Nanobody variants against an Actinomycetes tetratricopeptide repeat protein

The target is a tetratricopeptide repeat protein from Actinomycetes, or possibly one domain of it: MTDFTPFEDLLRGHAGLLEDTAHDRWVRAQALFADRAYREAAVLLAELLEESGDVRHELTDVRLLLARSLFHSAQLDGTIAVATELLEHDPNEPYAHLLLGRALQRKGRRDEAQPHLRLAELLGGYRT

The starting binder is a 122-residue nanobody (VHH): EVQLVESGGGLVQPGGSLRLSCAASGFTLSKNNMSWVRQAPGKGLEWIGRINKYGITKYNPSLKSLVTISRDNSKNTLYLQMNSLRAEDTATYYCARSIKLPGKGEDILDIWGQGTTVTVSS

In silico complex, binder last:
């Protein structure tokens, strides 16, 4: 199969310098988040994860900021997806349980949210 | 075993709207990057857009105002909403799964549906 996602290729071709290093993108994503540009931060963080290809421990901070960015921009299904990935690597990560529980709650899935909100409280001391 | 089945195509008047569906089986749609692609009669493939596993969309800039990609994870189904259709939008519309190849930095489309035909005609 030779087809690509042309939009990503277009961005990569026009903005090669902007994607030269993972560090530069991480710094820019943090700045976008601080400026409350949550949708823009989420796009950049997701691209960083896709290009890294590694779900190891070193990318936990990227995934956490992505989950926060998606949550603050009301992209609740995306929040659930990232929080679930975090929990696949660390089932006891309290903040991932918190975001997952809150996203499920906002989608009206209270029965599914409850175990995660309880774990966030028990493991991380979060008020839920 | 893995399969994508498009539906919802048909004849539509210029200026009309249409929603296409793509039902996935054999894999979890929400854990994958998914694309819509079309091919007008006698033309090459034209990428419409994609939705990644986090729900973030990107679109072909020339089509961005006319299309919306969404999905329903509970139904394992991808959607393409098209508005303000013109005769030039007549094409076969495909959904496809994207896979990132290690070391390539680019996605490819590895599983395709059979397509659904949209005809925009007076």
């Amino acid at each position: 199969m030779t087809d690509f996602t042309p939009f990503e290729d277009l961005l990569r071709g026009h903005a090669g310098l902007l994607e030269d290093t993972a560090h530069d993108r991480w710094v820019r994503a943090q700045a976008l988040f601080a400026d409350r540009a949550y949708r823009e931060a989420a796009v950049l963080l997701a691209e960083l994860l896709e290009e890294s290809g590694d779900v190891r421990h070193e990318l936990t901070d990227v995934r956490l900021l992505l989950a926060r960015s998606l949550f603050h921009s009301a992209q609740l299904d995306g929040t659930i997806a990232v929080a679930t990935e975090l929990l696949e690597h660390d089932p006891n990560e309290p903040y991932a349980h918190l975001l997952l529980g809150r996203a499920l709650q906002r989608k009206g899935r209270r029965d599914e949210a409850q175990p995660h909100l309880r774990l966030a409280e028990l493991l991380g001391g979060y008020r839920t | 075993e893995v399969q994508l089945v498009e539906s919802g195509g048909g004849l539509v008047q210029p200026g009309g709207s249409l929603r296409l569906s793509c039902a996935a089986s054999g894999f979890t749609l929400s854990k994958n990057n998914m694309s819509w692609v079309r091919q007008a009669p006698g033309k090459g493939l034209e990428w419409i857009g994609r939705i990644n596993k986090y729900g973030i969309t990107k679109y072909n800039p020339s089509l961005k105002s006319l299309v919306t990609i969404s999905r329903d994870n509970s139904k394992n189904t991808l959607y393409l909403q098209m508005n303000s259709l013109r005769a030039e939008d007549t094409a076969t519309y495909y959904c496809a799964r994207s896979i990132k190849l290690p070391g390539k930095g680019e996605d490819i489309l590895d599983i395709w549906g059979q397509g659904t035909t949209v005809t925009v005609s007076s």

The site is mostly helical. Target residues A42, V43, A46, L49, L66, L70, A81 and V82 form a nonpolar patch, accompanied by acidic residues including E47, E50, E51 and E85. From the binder's CDR2, Y54 and I56 rest on the patch, while R50, K53 and K58 form salt bridges with target E50, E85 and E47, respectively. K100 in CDR3 lies against target E50 and E51.

Numbering runs sequentially along each chain and follows no antibody scheme. All structures and outcomes here are computed rather than measured, so real binding may differ. Each design edits the working design, meaning the best binder so far.

Design 1 makes the CDR2 edit K53H, which is predicted to be deleterious. The lysine pairs with target E85, and the variant has no reliably modelled pose. Histidine is shorter and mostly uncharged, so it probably cannot replace that salt bridge.

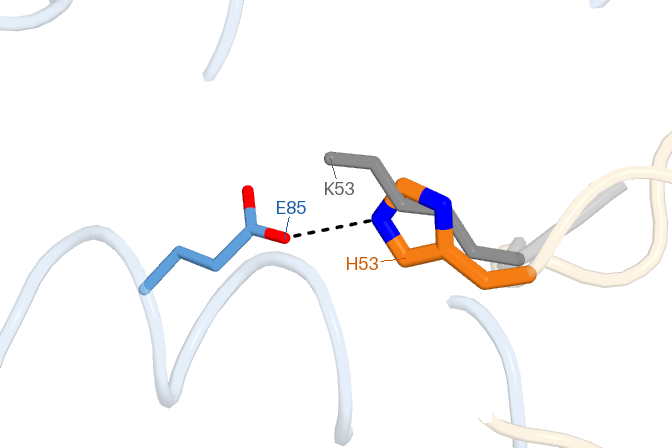
K53H beside target E85, with the old side chain in gray, the new one in orange and target residues in blue. Throughout, dashed lines are the polar contacts of just the one model drawn; the text counts only contacts that most of the models share.

Design 2 carries I56W, and predicted affinity is far lower. The isoleucine fits against target A42, V43 and L70, whereas the variant cannot be placed with confidence. Tryptophan is also hydrophobic, so its bulk is the likely problem.

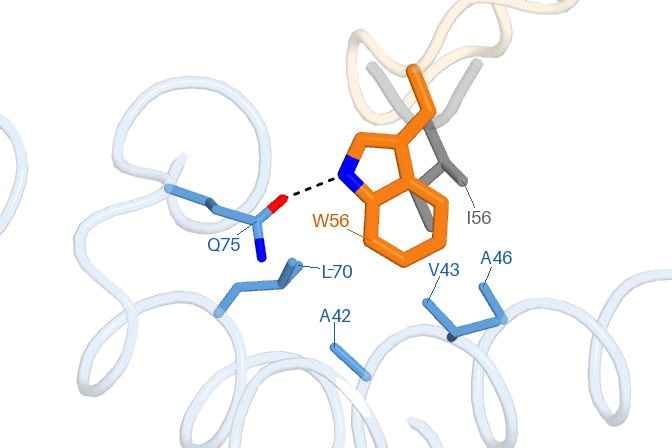
I56W with target A42, V43, A46, L70 and Q75.

Design 3 combines N33G in CDR1 with Y54R and is expected to be a much weaker binder. Binder N33 only grazes target E50, but Y54 contacts target A46, L66, A81 and V82 and hydrogen bonds to E85. No dependable pose emerges. Putting a charge where a ring covers nonpolar surface is a plausible cause, although the two edits are not separated.

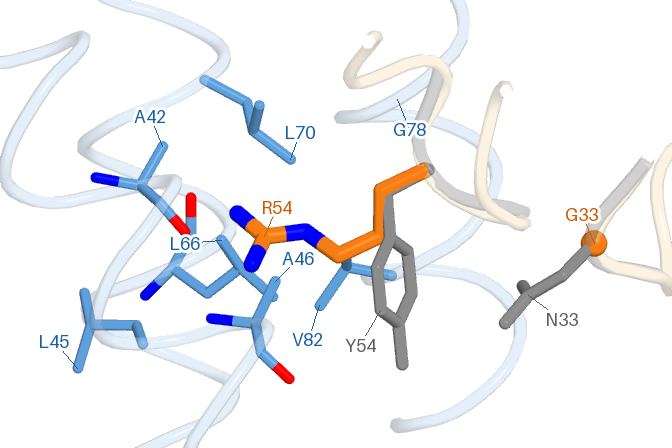
Y54R and N33G laid onto the earlier design's pose, with target residues including A46, L66 and V82.

Design 4 introduces K100R and G105R in CDR3, and predicted affinity is higher. Where K100 simply rests against target E50 and E51, R100 forms a salt bridge with E50. Binder position 105 goes from no steady contact to packing and pairing with target E51, despite coming near the like charge of target R25. The pose also shifts. Arginine's long reach and broad charged group seem to suit these glutamates, though either edit could supply the gain. Both enter the working design.

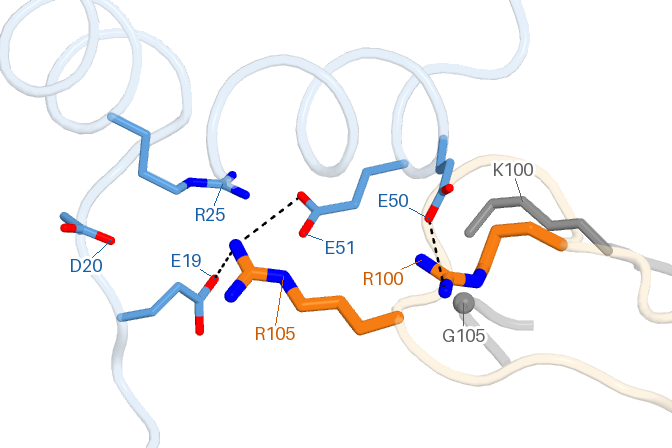
G105R and K100R with target E19, D20, R25, E50 and E51.

Design 5, with K53G and R100S, is predicted to be strongly deleterious. The edits remove the side chains that pair with target E85 and E50, and the resulting pose is uncertain. Losing positive charge in both loops probably costs a lot against so acidic a site.

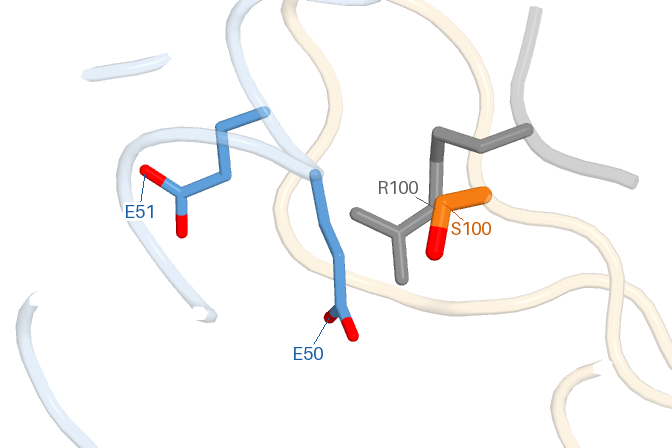
R100S with target E50 and E51.

Design 6 pairs Y54W with I99R and is predicted to be neutral, so neither edit is kept. W54 retains the tyrosine's contacts with target L49, L66, V82 and E85, including the hydrogen bond, and adds A46 and A81. Position 99 in CDR3 makes no steady contact before or after. The contacts do not explain why the wider packing brings no gain.

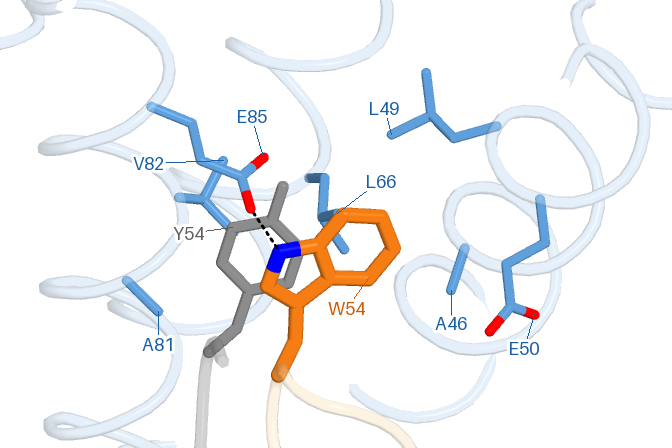
Y54W with target A46, L49, E50, L66, A81, V82 and E85.

Design 7 has I56M and R100Y, and predicted affinity is lower. Methionine keeps target A42 and V43 but trades L70 for A46. Tyrosine lies against target E50 and E51 without the arginine's salt bridge. Hydrogen bonds also disappear between binder N52 and target E50, and between the backbones of binder G103 and target E51. Either the altered packing or the thinner polar network could be responsible.

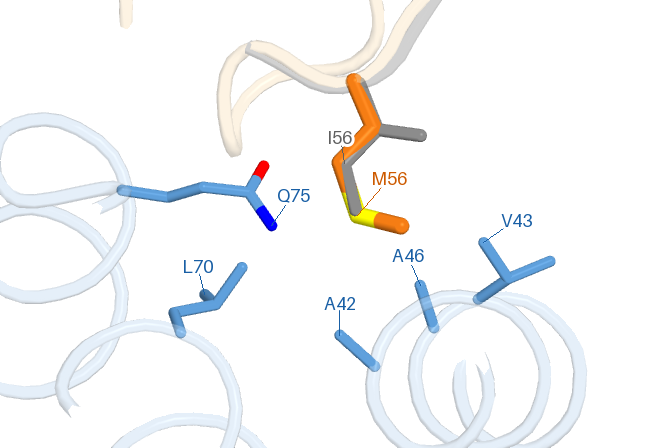
I56M with target A42, V43, A46, L70 and Q75, the old binder laid onto the new pose.

With Y54R and G103A, design 8 is expected to bind far more weakly. It has no trustworthy pose to inspect. Arginine again replaces the ring on the nonpolar patch, and alanine might disturb the CDR3 backbone where G103 hydrogen bonds to target E51. Both designs containing Y54R fare badly, which casts suspicion on it without isolating it.

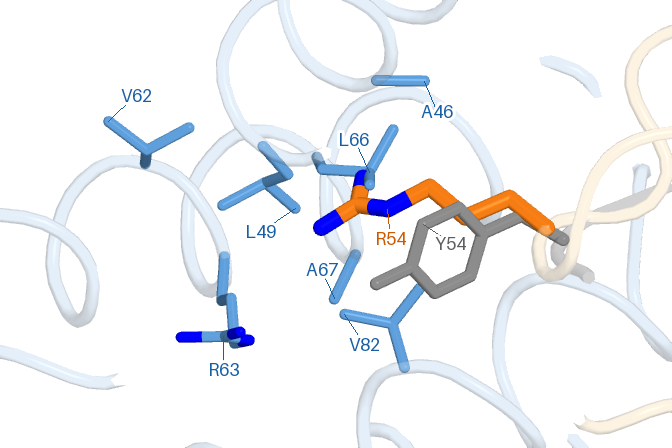
Y54R laid onto the earlier design's pose, with target residues including A46, L49, L66 and V82.

Design 9 makes I56V and R100Q, and predicted affinity falls sharply. The complex cannot be modelled with confidence. Valine has less reach toward target A42, V43 and L70, and glutamine has no charge to pair with target E50, so both may contribute.

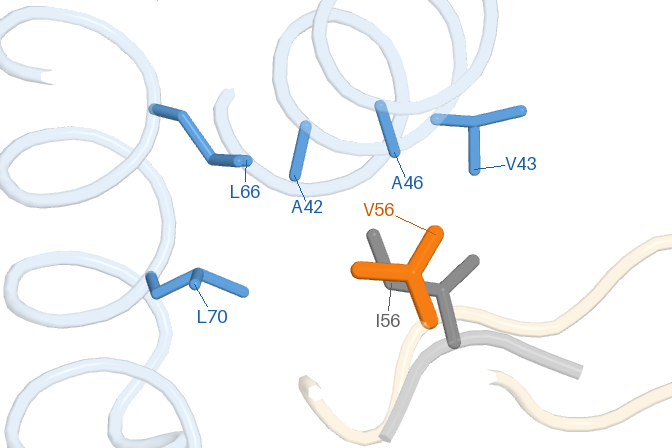
I56V with target A42, V43, A46, L66 and L70.

In design 10, the CDR2 edits N52D and K58A are together predicted to be deleterious. Position 52 gives up its hydrogen bond to target E50 and only brushes A46, while position 58 loses its salt bridge with target E47. The binder shifts, and its N33 picks up a hydrogen bond to target E50. That apparently does not offset adding a negative charge and removing a positive one near glutamates.

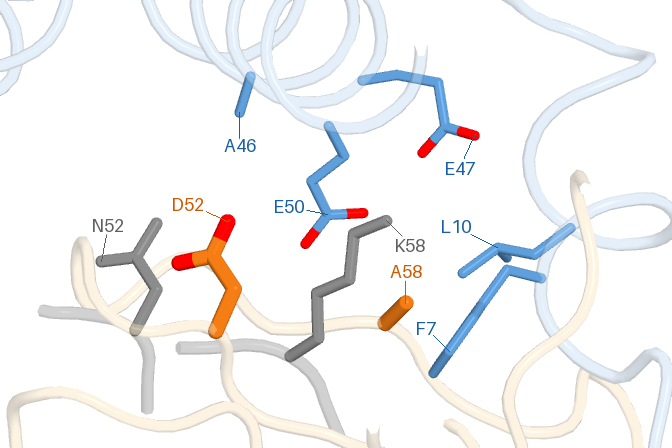
N52D and K58A with target F7, L10, A46, E47 and E50.

Design 11 combines N33G with K53H and is expected to be a weaker binder. Glycine loses the asparagine's marginal contact with target E50. H53 reaches target E85, but through a hydrogen bond in place of a salt bridge. Together with design 1, this suggests that the charge at position 53 matters.

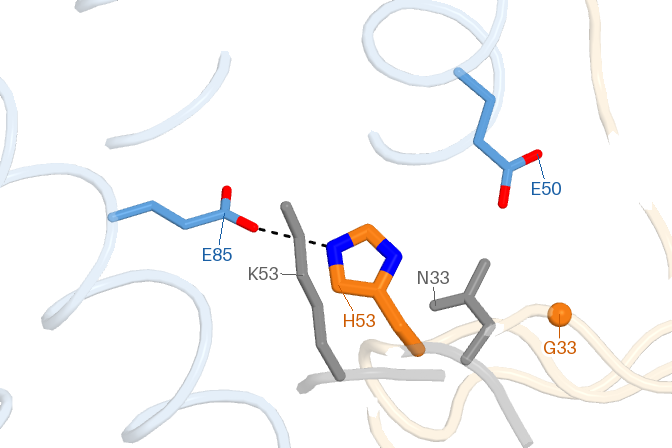
K53H and N33G with target E50 and E85.

Design 12 makes the single CDR2 edit G55V, which is predicted to be beneficial. Glycine has no steady contact, whereas valine sits against target D77 and G78. The pose shifts, with binder N33 gaining a hydrogen bond to target E50 and binder I56 losing touch with target V43. Since target G78 has no side chain, it plausibly leaves room for valine to pack close to the helix. V55 joins the working design.

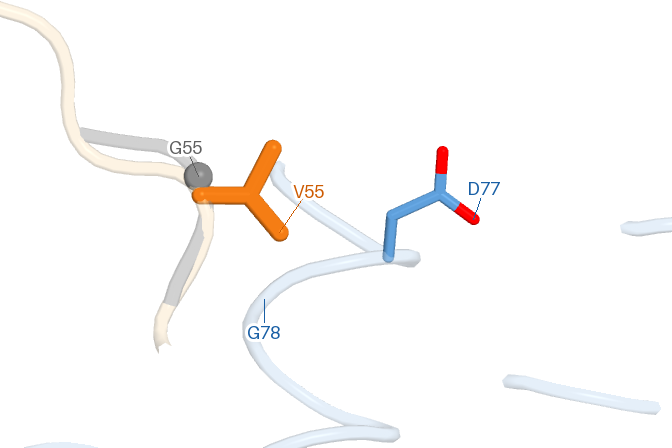
G55V with target D77 and G78.

For design 13, with Y54V and Y59V, predicted affinity is much lower. Binder Y59 has no steady target contact, while Y54 covers target L49, L66 and V82 and hydrogen bonds to E85. The variant's placement is unresolved. Valine at 54 is probably too small and cannot make that bond, though the edit at 59 could also affect the nanobody's own structure.

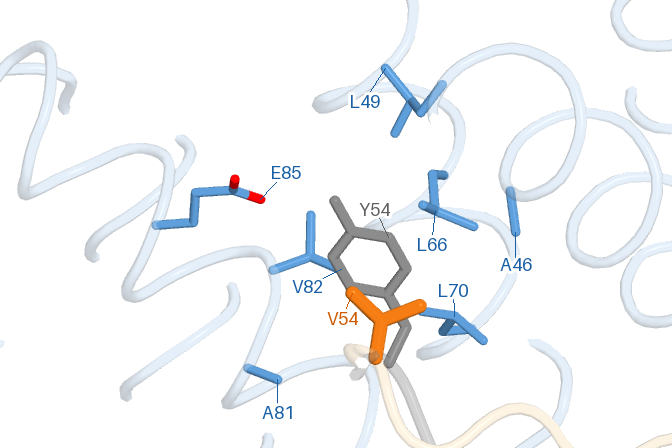
Y54V with target A46, L49, L66, L70, A81, V82 and E85.

Design 14 pairs L29F with Y54W and is expected to be a stronger binder. The larger ring keeps the tyrosine's contacts and the hydrogen bond to target E85, and extends to target A46, E50 and A81. Position 29 in CDR1 has no steady contact either way. Broader packing is a tempting explanation, but design 6 also contains Y54W and is predicted to be neutral. The difference could lie in F29, V55 or the absence of R99. Both edits go into the working design.

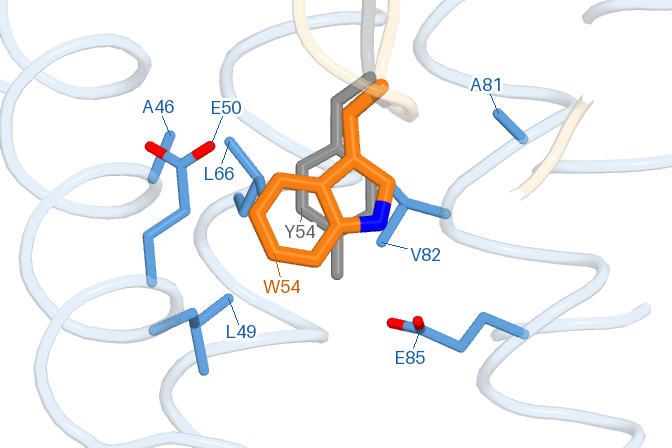
Y54W among target A46, L49, E50, L66, A81, V82 and E85.

Design 15 carries K31I and W54M, a pair predicted to be highly deleterious. In the working design, K31 in CDR1 forms a salt bridge with target E88, which isoleucine cannot make. Methionine lacks both the flat face of W54 and the ring NH that can bond to target E85. With no reliable pose and both edits made at once, the loss cannot be apportioned.

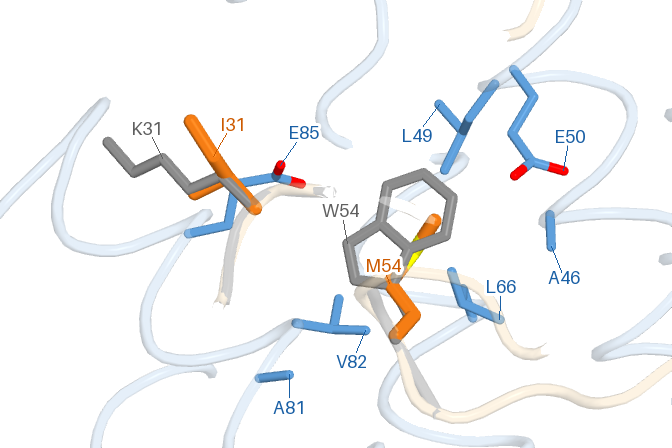
W54M and K31I laid onto the earlier design's pose, with target residues including A46, L66, V82 and E85.

Design 16 makes R105N alone, and predicted affinity is lower. In the working design, R105 forms salt bridges with target D20 and E51 and hydrogen bonds to the D20 backbone. The shorter, neutral asparagine hardly reaches target E51. The arginine's interactions therefore seem to outweigh any repulsion from target R25.

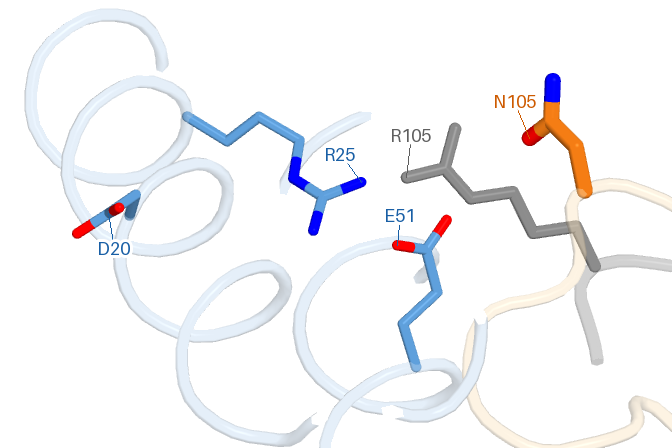
R105N with target D20, R25 and E51.

The best overall is design 14, which carries L29F, Y54W, G55V, K100R and G105R. Its interface is confidently modelled, and its predicted affinity is far higher than that of the start.

Its sequence is: EVQLVESGGGLVQPGGSLRLSCAASGFTFSKNNMSWVRQAPGKGLEWIGRINKWVITKYNPSLKSLVTISRDNSKNTLYLQMNSLRAEDTATYYCARSIRLPGKREDILDIWGQGTTVTVSS

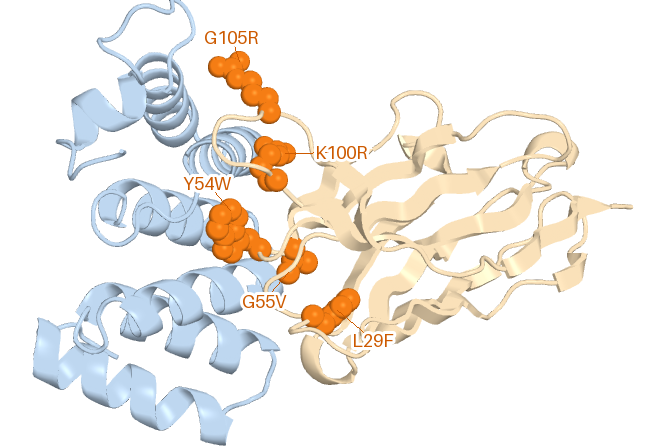
The whole final complex, with the target in pale blue, the binder in pale orange and side chains that differ from the start as orange spheres.

Against this target, the predictions favor a hydrophobic CDR2 core flanked by positive charges. Binder position 54 suits a large aromatic that covers the patch around target L66 and V82 while hydrogen bonding to E85. Beside it, valine at 55 packs against target D77 and G78, and isoleucine at 56 fits target A42, V43 and L70.

Around that core, the favored design pairs binder K31 with target E88, K53 with target E85, R50 and R100 with target E50, and R105 with target D20 and E51. Single edits support the charges at 53 and 105 most directly. Binder N33 and the backbone of G103 add hydrogen bonds to target E50 and E51, respectively.

The predictions argue against tryptophan at binder position 56 and against giving up the charge at 53 or 105. On the less direct evidence of paired edits, they also disfavor a nonaromatic residue at 54, methionine or valine at 56, an uncharged residue at 100, and making CDR2 more acidic.